A binder at this site must cover a patch of aliphatic and aromatic side chains while also suiting the charged and polar loops along its rim. The target is a two-component system response regulator from Cytophagales, possibly just one domain of it.

Target sequence: MIAPFQTRFIHILLADDDEDDRFLIKEAFQRQFTNCQVSTVDNGEELLDFLNDYDQEEAFNRQLPDLILLDLNMPRLDGRNALKLIKQNPAWRHIPIIIMTTSDASPDIELSYLNGANSFITKPATFQQLTHVASVIGQYWFDVVTTCNHTVEK

Starting minibinder sequence: SDDEKLELQILKILFVLALAWLISELREAKSEEDLEEVREEAKEFFEYFFEKAEELSDEEFAEKFKDIIKINKDNFKEALEVYRERLKKKQ

Computed backbone of the complex, before any changes:
């Protein structure tokens, strides 16, 4: 029975202006992890609005995300600027931010970490790679949790 | 090779998921005892990934990934204090 470690809900906020990428990433996570919800926004301004709505609407079970996946290249407020603003805000800077983008340029990587990104991931090139990654993650995640969590069957 | 790069990406994504899981557990904590349990789980997850980084043959990636793990371990300690303070304010 593997249900106990699978019952905790993880809320991921994905900020990416590419409709296909938003759909594929959301599907990959939610299909492989039944305890994962992916909310999406398509630019940095919507990202900040999402975070501000939590601070203003206590009564309706809206929660800050546990993790933000952030694309760098977005319209309006781009991901580089959104990263800075979030990490400068004491109410939000504890939320892990993973840059997930097509760029692998060293300046983007270095600047992202300088501005407080928790990790930097170059997007897989194909949907087959993404679905393979998600499948392998599911297998390894089960092994990691059972190894590190002593409350699972002995 | 492309396969080796993919395996390194998988390792980074697993680490990201561990961070998300740990933050989710902080969010659900209702007592100091819960926070201590999360702290212990976090210690095991960070040690697990540090050991995985030590096993990598790509020395440049391994050093960068170990640095990322250390930074995020420090960031998690700060997050734990944020949630401890929130818990105190609710009481």

The 91-residue binder lays its first helix across target I98, I121, I137 and W141, reaching target R8 and D66 at the rim. Each step mutates the baseline, meaning the best design so far. All structures and binding effects here are computed, and none is measured.

## Step 1: Positions 10 and 79

I10→A with A79→S is predicted to boost binding, and both carry forward. In the first helix, I10 rests on target V136, whereas the smaller alanine meets V133 too. The binder shifts, bringing its L6 against target Q129 and H132, while S79 in the third helix only grazes target H94. Trimming position 10 may let the helix settle closer, though neither mutation is tested alone.

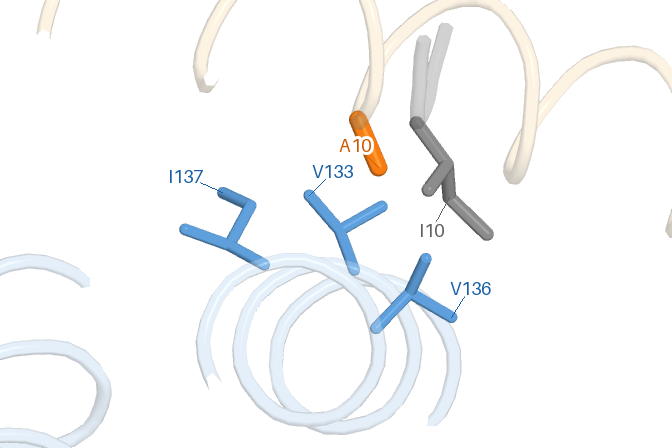
I10→A beside target V133, V136 and I137, with the old side chain gray, the new one orange and target residues blue. The close-ups each come from a single predicted structure, whose polar contacts are dashed; only those that persist from model to model count as bonds in the text.

## Step 2: Positions 2 and 25

With D2→E and E25→D, predicted binding is improved, giving a new baseline. Neither acid at position 2 holds a lasting contact. E25 now only brushes target R8, but the shorter aspartate forms a salt bridge with it. That pairing may help, as may a new contact between binder L14 and target V144.

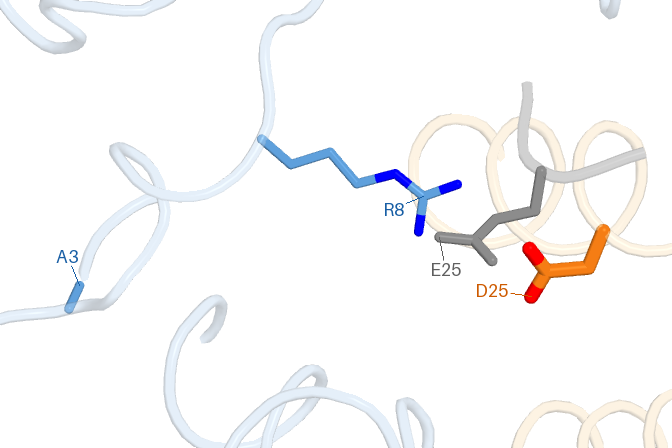
E25→D near target A3 and R8.

## Step 3: Position 20

A20→K is expected to reduce affinity sharply and is dropped. The alanine sits against target D66 and P96, perhaps leaving no room for lysine despite its complementary charge. The variant cannot be placed reliably on the target, so this explanation is tentative.

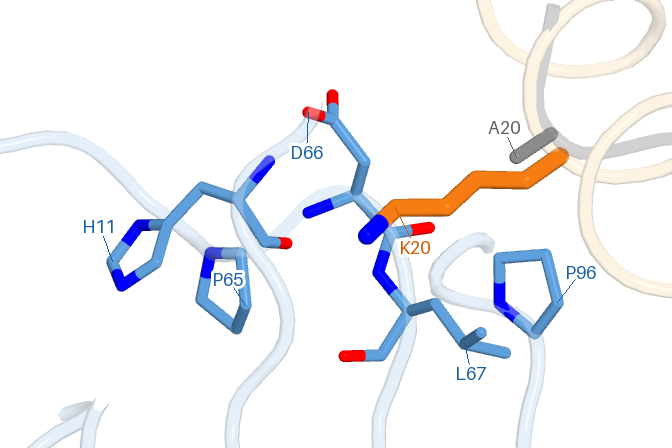
A20→K laid onto the baseline pose, near target D66, L67 and P96.

## Step 4: Positions 14 and 24

L14→F and S24→R together are expected to enhance affinity, and both are kept. Phenylalanine retains leucine's contacts with target Y140, W141 and V144 and adds I137. Where serine skims target R8, arginine forms a salt bridge with target D66 and a hydrogen bond to the backbone of target F9. These gains plausibly outweigh placing a positive charge near R8.

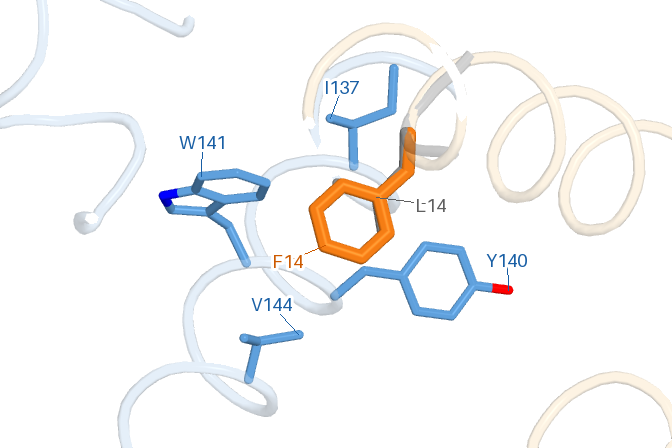
L14→F among target I137, Y140, W141 and V144.

## Step 5: Positions 12 and 13

K12→H plus I13→W makes the design far less likely to bind, by the model, so the baseline stands. Histidine trades lysine's hydrogen bond to the target F120 backbone for one to S119. Tryptophan reaches target F29, L69 and V133 but leaves I98, and binder Q9 loses its hold on target I121 and T122. The large ring may displace its neighbors.

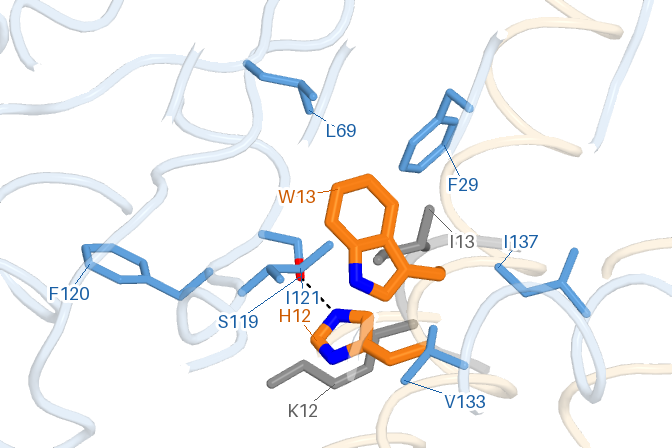
I13→W and K12→H with target F29, L69, S119, F120 and I121.

## Step 6: Positions 10 and 16

A10→S with V16→L is predicted to diminish binding greatly, and neither is retained. Serine keeps alanine's contacts and hydrogen-bonds to the target V133 backbone, but puts a hydroxyl in nonpolar surroundings. Leucine exchanges valine's contact with target P96 for S119. Either burying a polar group or altering the fit could be responsible.

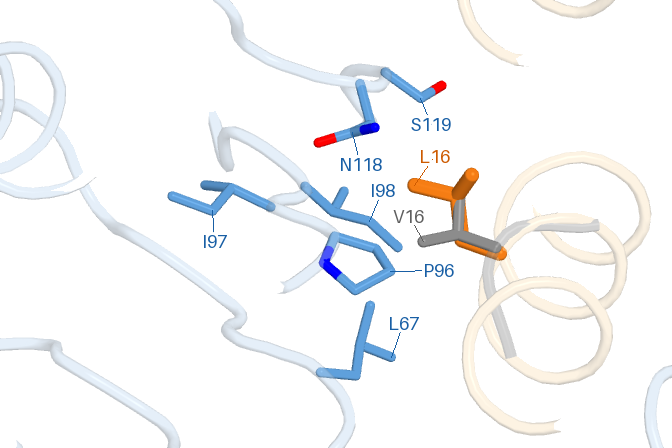
V16→L near target L67, P96, I98, N118 and S119.

## Step 7: Position 3

After D3→E, predicted binding is essentially unchanged, so D3 stays. The longer glutamate leans on target H132, which aspartate hardly reaches, but binder Q9 loses its hydrogen bond to the target T122 backbone. The effects may cancel.

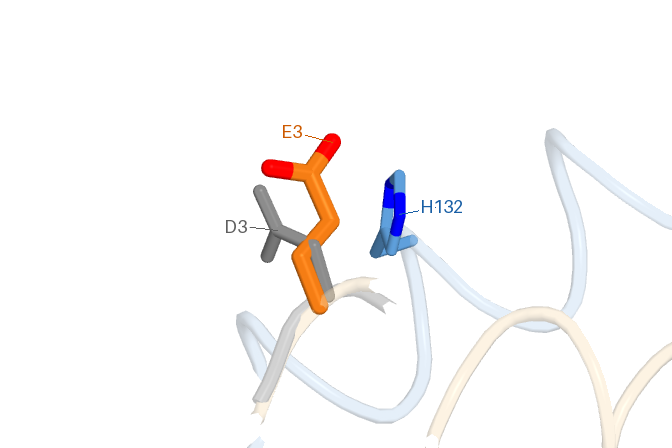
D3→E beside target H132.

## Step 8: Positions 10 and 14

A10→V and F14→A are expected to reduce affinity, and the pair is set aside. Valine adds contacts with target I137 and Y140, while removing the phenyl ring gives up target W141 and V144. Binder L6 also parts from target P124 and Q129. Lost aromatic packing and crowding at position 10 are both plausible causes.

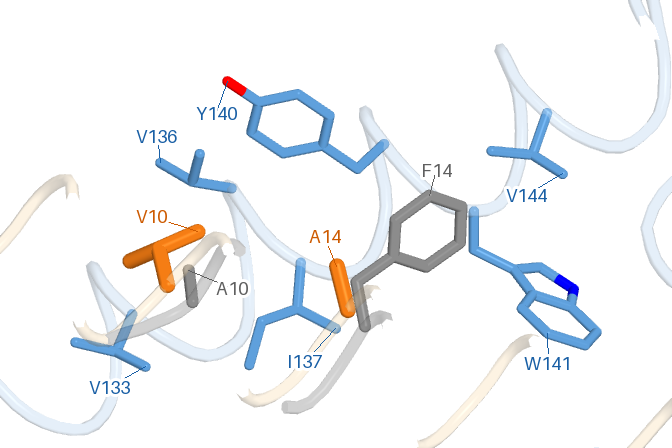
A10→V and F14→A against target V133, V136, I137, Y140, W141 and V144.

## Step 9: Positions 10 and 19

With A10→K and L19→H, predicted binding is greatly reduced, and the baseline holds. Lysine swaps target V133 for Y140, the binder shifts, and its L6 comes away from target P124, Q129 and H132. Histidine, like leucine, only skims target N118. A long, charged side chain probably suits the nonpolar surface facing position 10 poorly, though H19 may contribute.

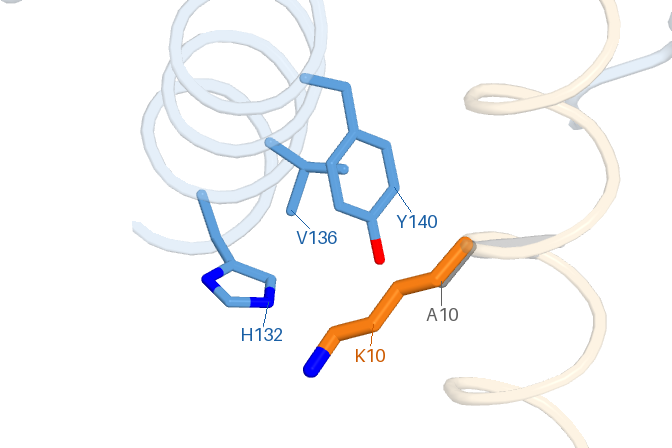
A10→K near target H132, V136 and Y140, with the old binder laid onto the new pose.

## Step 10: Positions 3 and 24

D3→I with R24→Y is predicted to diminish binding severely and is discarded. Isoleucine loses aspartate's faint touch on target H132. Tyrosine lies against target R8 but gives up arginine's bonds to target D66 and the F9 backbone, a likely cost on this charged rim.

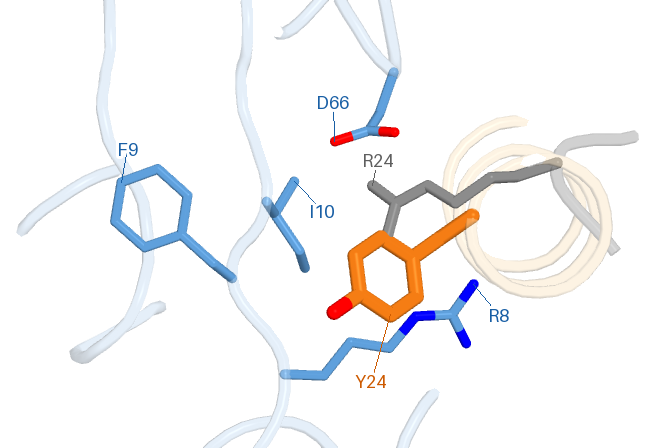
R24→Y with target R8, F9, I10 and D66.

## Step 11: Position 10

By the model, A10→M leaves the design much less likely to bind, so alanine remains. Methionine touches target I137 instead of V136, and binder F14 loses its own contact with I137. Because this mutation comes alone and is nonpolar, it suggests that bulk itself is a problem here.

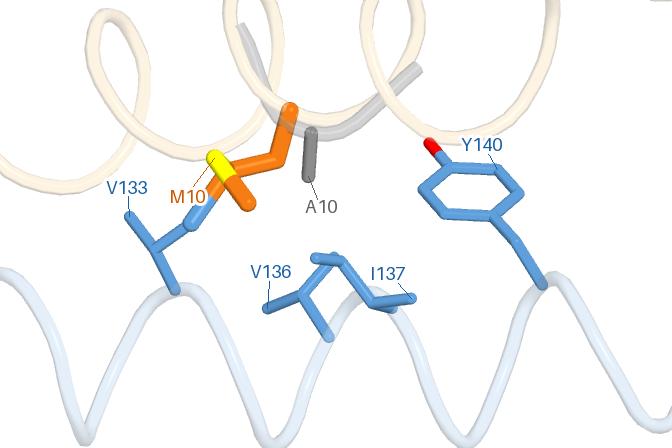
A10→M among target V133, V136, I137 and Y140.

## Step 12: Positions 19 and 27

L19→D and R27→A are expected to reduce affinity steeply, and both are rejected. Alanine cannot replace arginine's hydrogen bond and packing with target H94. Aspartate brings a charge near target P96 and N118 with little contact, and binder I23 separates from P96. Either mutation could loosen this end of the helix.

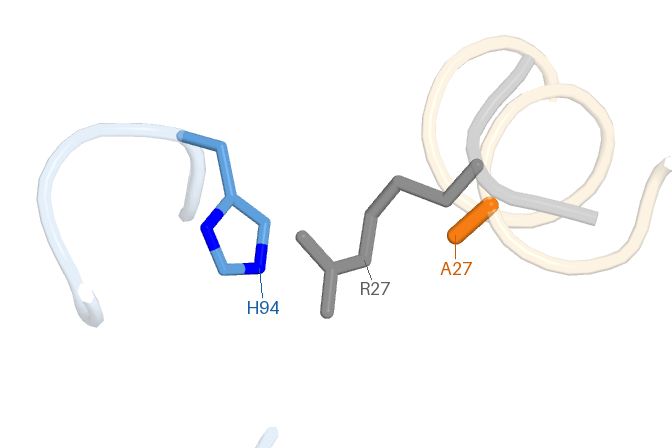
R27→A beside target H94.

## Step 13: Position 16

V16→I leaves predicted binding about the same, and valine is retained. Isoleucine keeps target I98 and N118 while trading L67 and P96 for S119. Like valine, it is nonpolar and branches near the backbone, which may explain the tolerance.

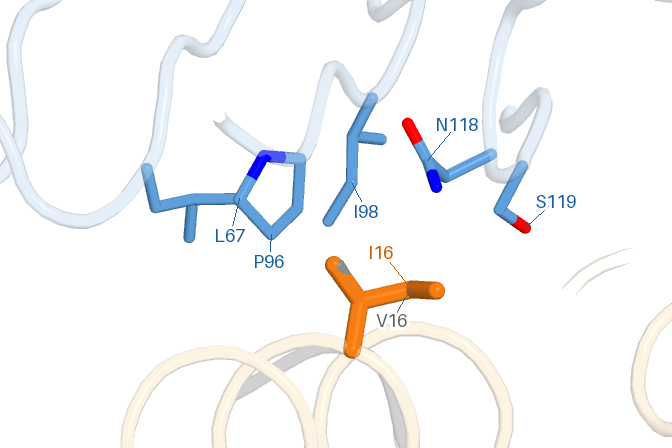
V16→I with target L67, P96, I98, N118 and S119.

## Step 14: Position 13

I13→A is predicted to diminish binding and is not adopted. Isoleucine nestles against target I98, I121 and I137, which alanine scarcely reaches, probably leaving a gap. Taken with the tryptophan variant, this hints that a medium-sized side chain fits best.

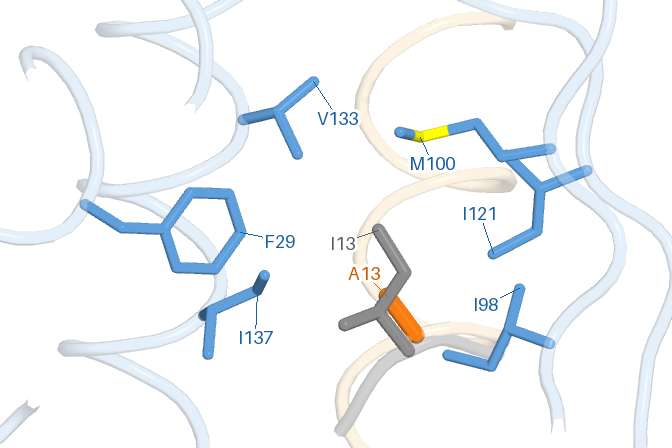
I13→A facing target residues including I98, I121 and I137.

## Step 15: Positions 12 and 18

With K12→E and A18→I, predicted binding hardly moves, and the baseline is kept. Glutamate still lies along target I121 and hydrogen-bonds to S119 in place of the F120 backbone. Isoleucine reaches target W141, which alanine does not. Position 12 may not need a positive charge, unless I18 masks a loss.

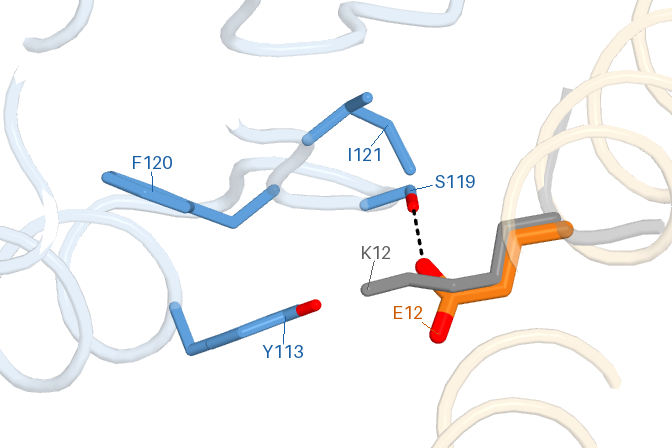
K12→E near target Y113, S119, F120 and I121.

## Step 16: Position 19

L19→P is expected to reduce affinity greatly, so leucine stays. Losing a marginal contact with target N118 does not explain so large an effect. Proline lacks the backbone NH that a helix relies on, and it probably distorts the main binding helix.

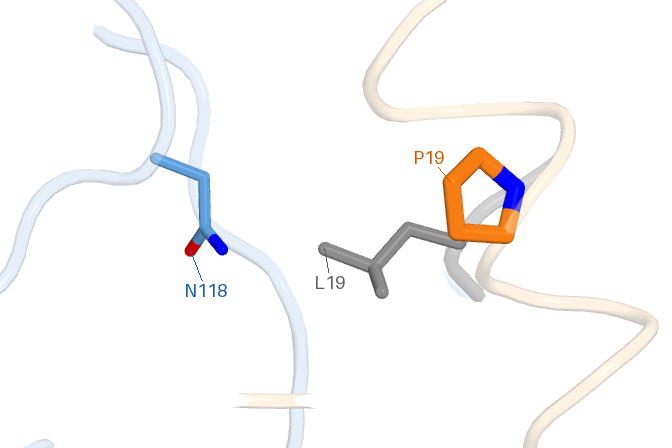
L19→P beside target N118.

## Step 17: Position 12

K12→A makes the design less likely to bind, by the model, and is dropped. Alanine loses the hydrogen bond to the target F120 backbone and most of the contact with I121. Given the glutamate result, reach and a polar tip may matter more than the sign of the charge.

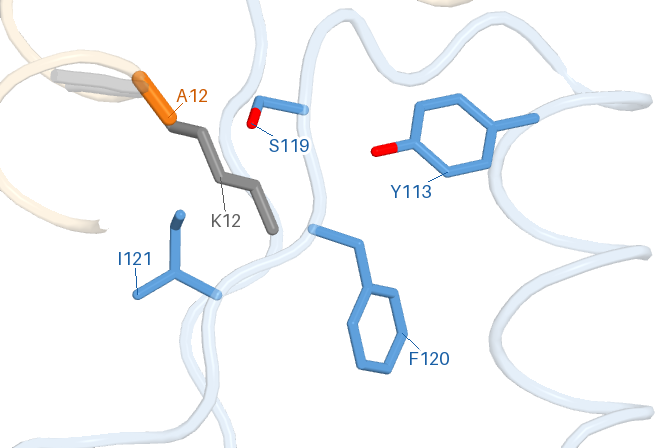
K12→A near target Y113, S119, F120 and I121.

## Step 18: Position 82

V82→Y is predicted to boost binding and joins the baseline. Valine, in the third helix, has no stable target partner, whereas tyrosine lies against target H94 and hydrogen-bonds to the P90 backbone. Binder E78 gains a salt bridge with target R93, and binder S79 a hydrogen bond to H94. The hydroxyl-tipped ring seems to secure this helix to the loop.

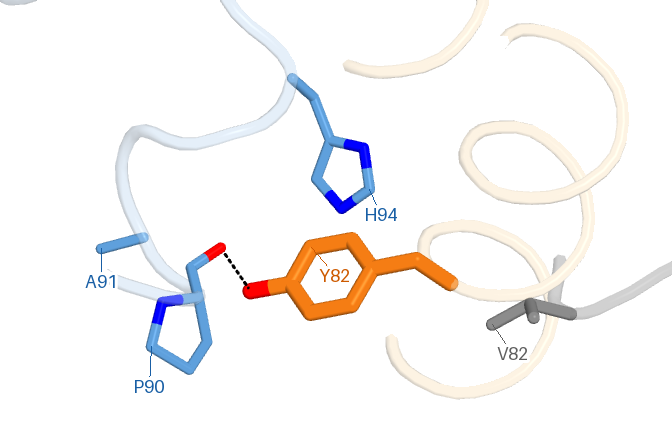
V82→Y with target P90, A91 and H94.

## What this target wants

The best design overall carries D2→E, I10→A, L14→F, S24→R, E25→D, A79→S and V82→Y, and its predicted binding is greatly improved over the start, with a confidently modelled interface.

Final sequence: SEDEKLELQALKIFFVLALAWLIRDLREAKSEEDLEEVREEAKEFFEYFFEKAEELSDEEFAEKFKDIIKINKDNFKESLEYYRERLKKKQ

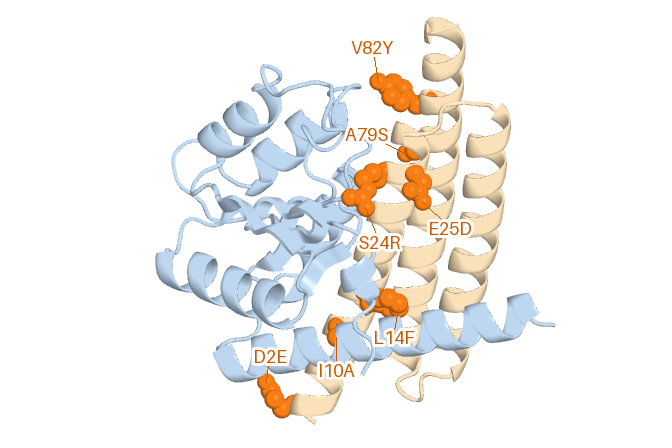
The final complex, with the target pale blue, the binder pale orange and side chains that differ from the start as orange spheres.

The predictions favor a first helix whose nonpolar side chains match the space available: alanine at 10 and 20, isoleucine at 13, and valine or isoleucine at 16. Binder F14 covers target Y140 and W141, and binder W21, never varied, meets target F5 and W141.

Around the rim they favor polar partners: a long hydrogen-bonding side chain at 12, arginines at 24 and 27 facing target D66, aspartate at 25 facing target R8, and tyrosine at 82 against target H94. Support for F14, R24, D25 and R27 comes only from paired mutations, so their individual shares are uncertain.

The predictions argue against long side chains at 10 or 20, trimming 12 or 13 to alanine, and proline within the binding helix. A side chain that touches more of the target is not necessarily favored, especially when its neighbors lose their own contacts.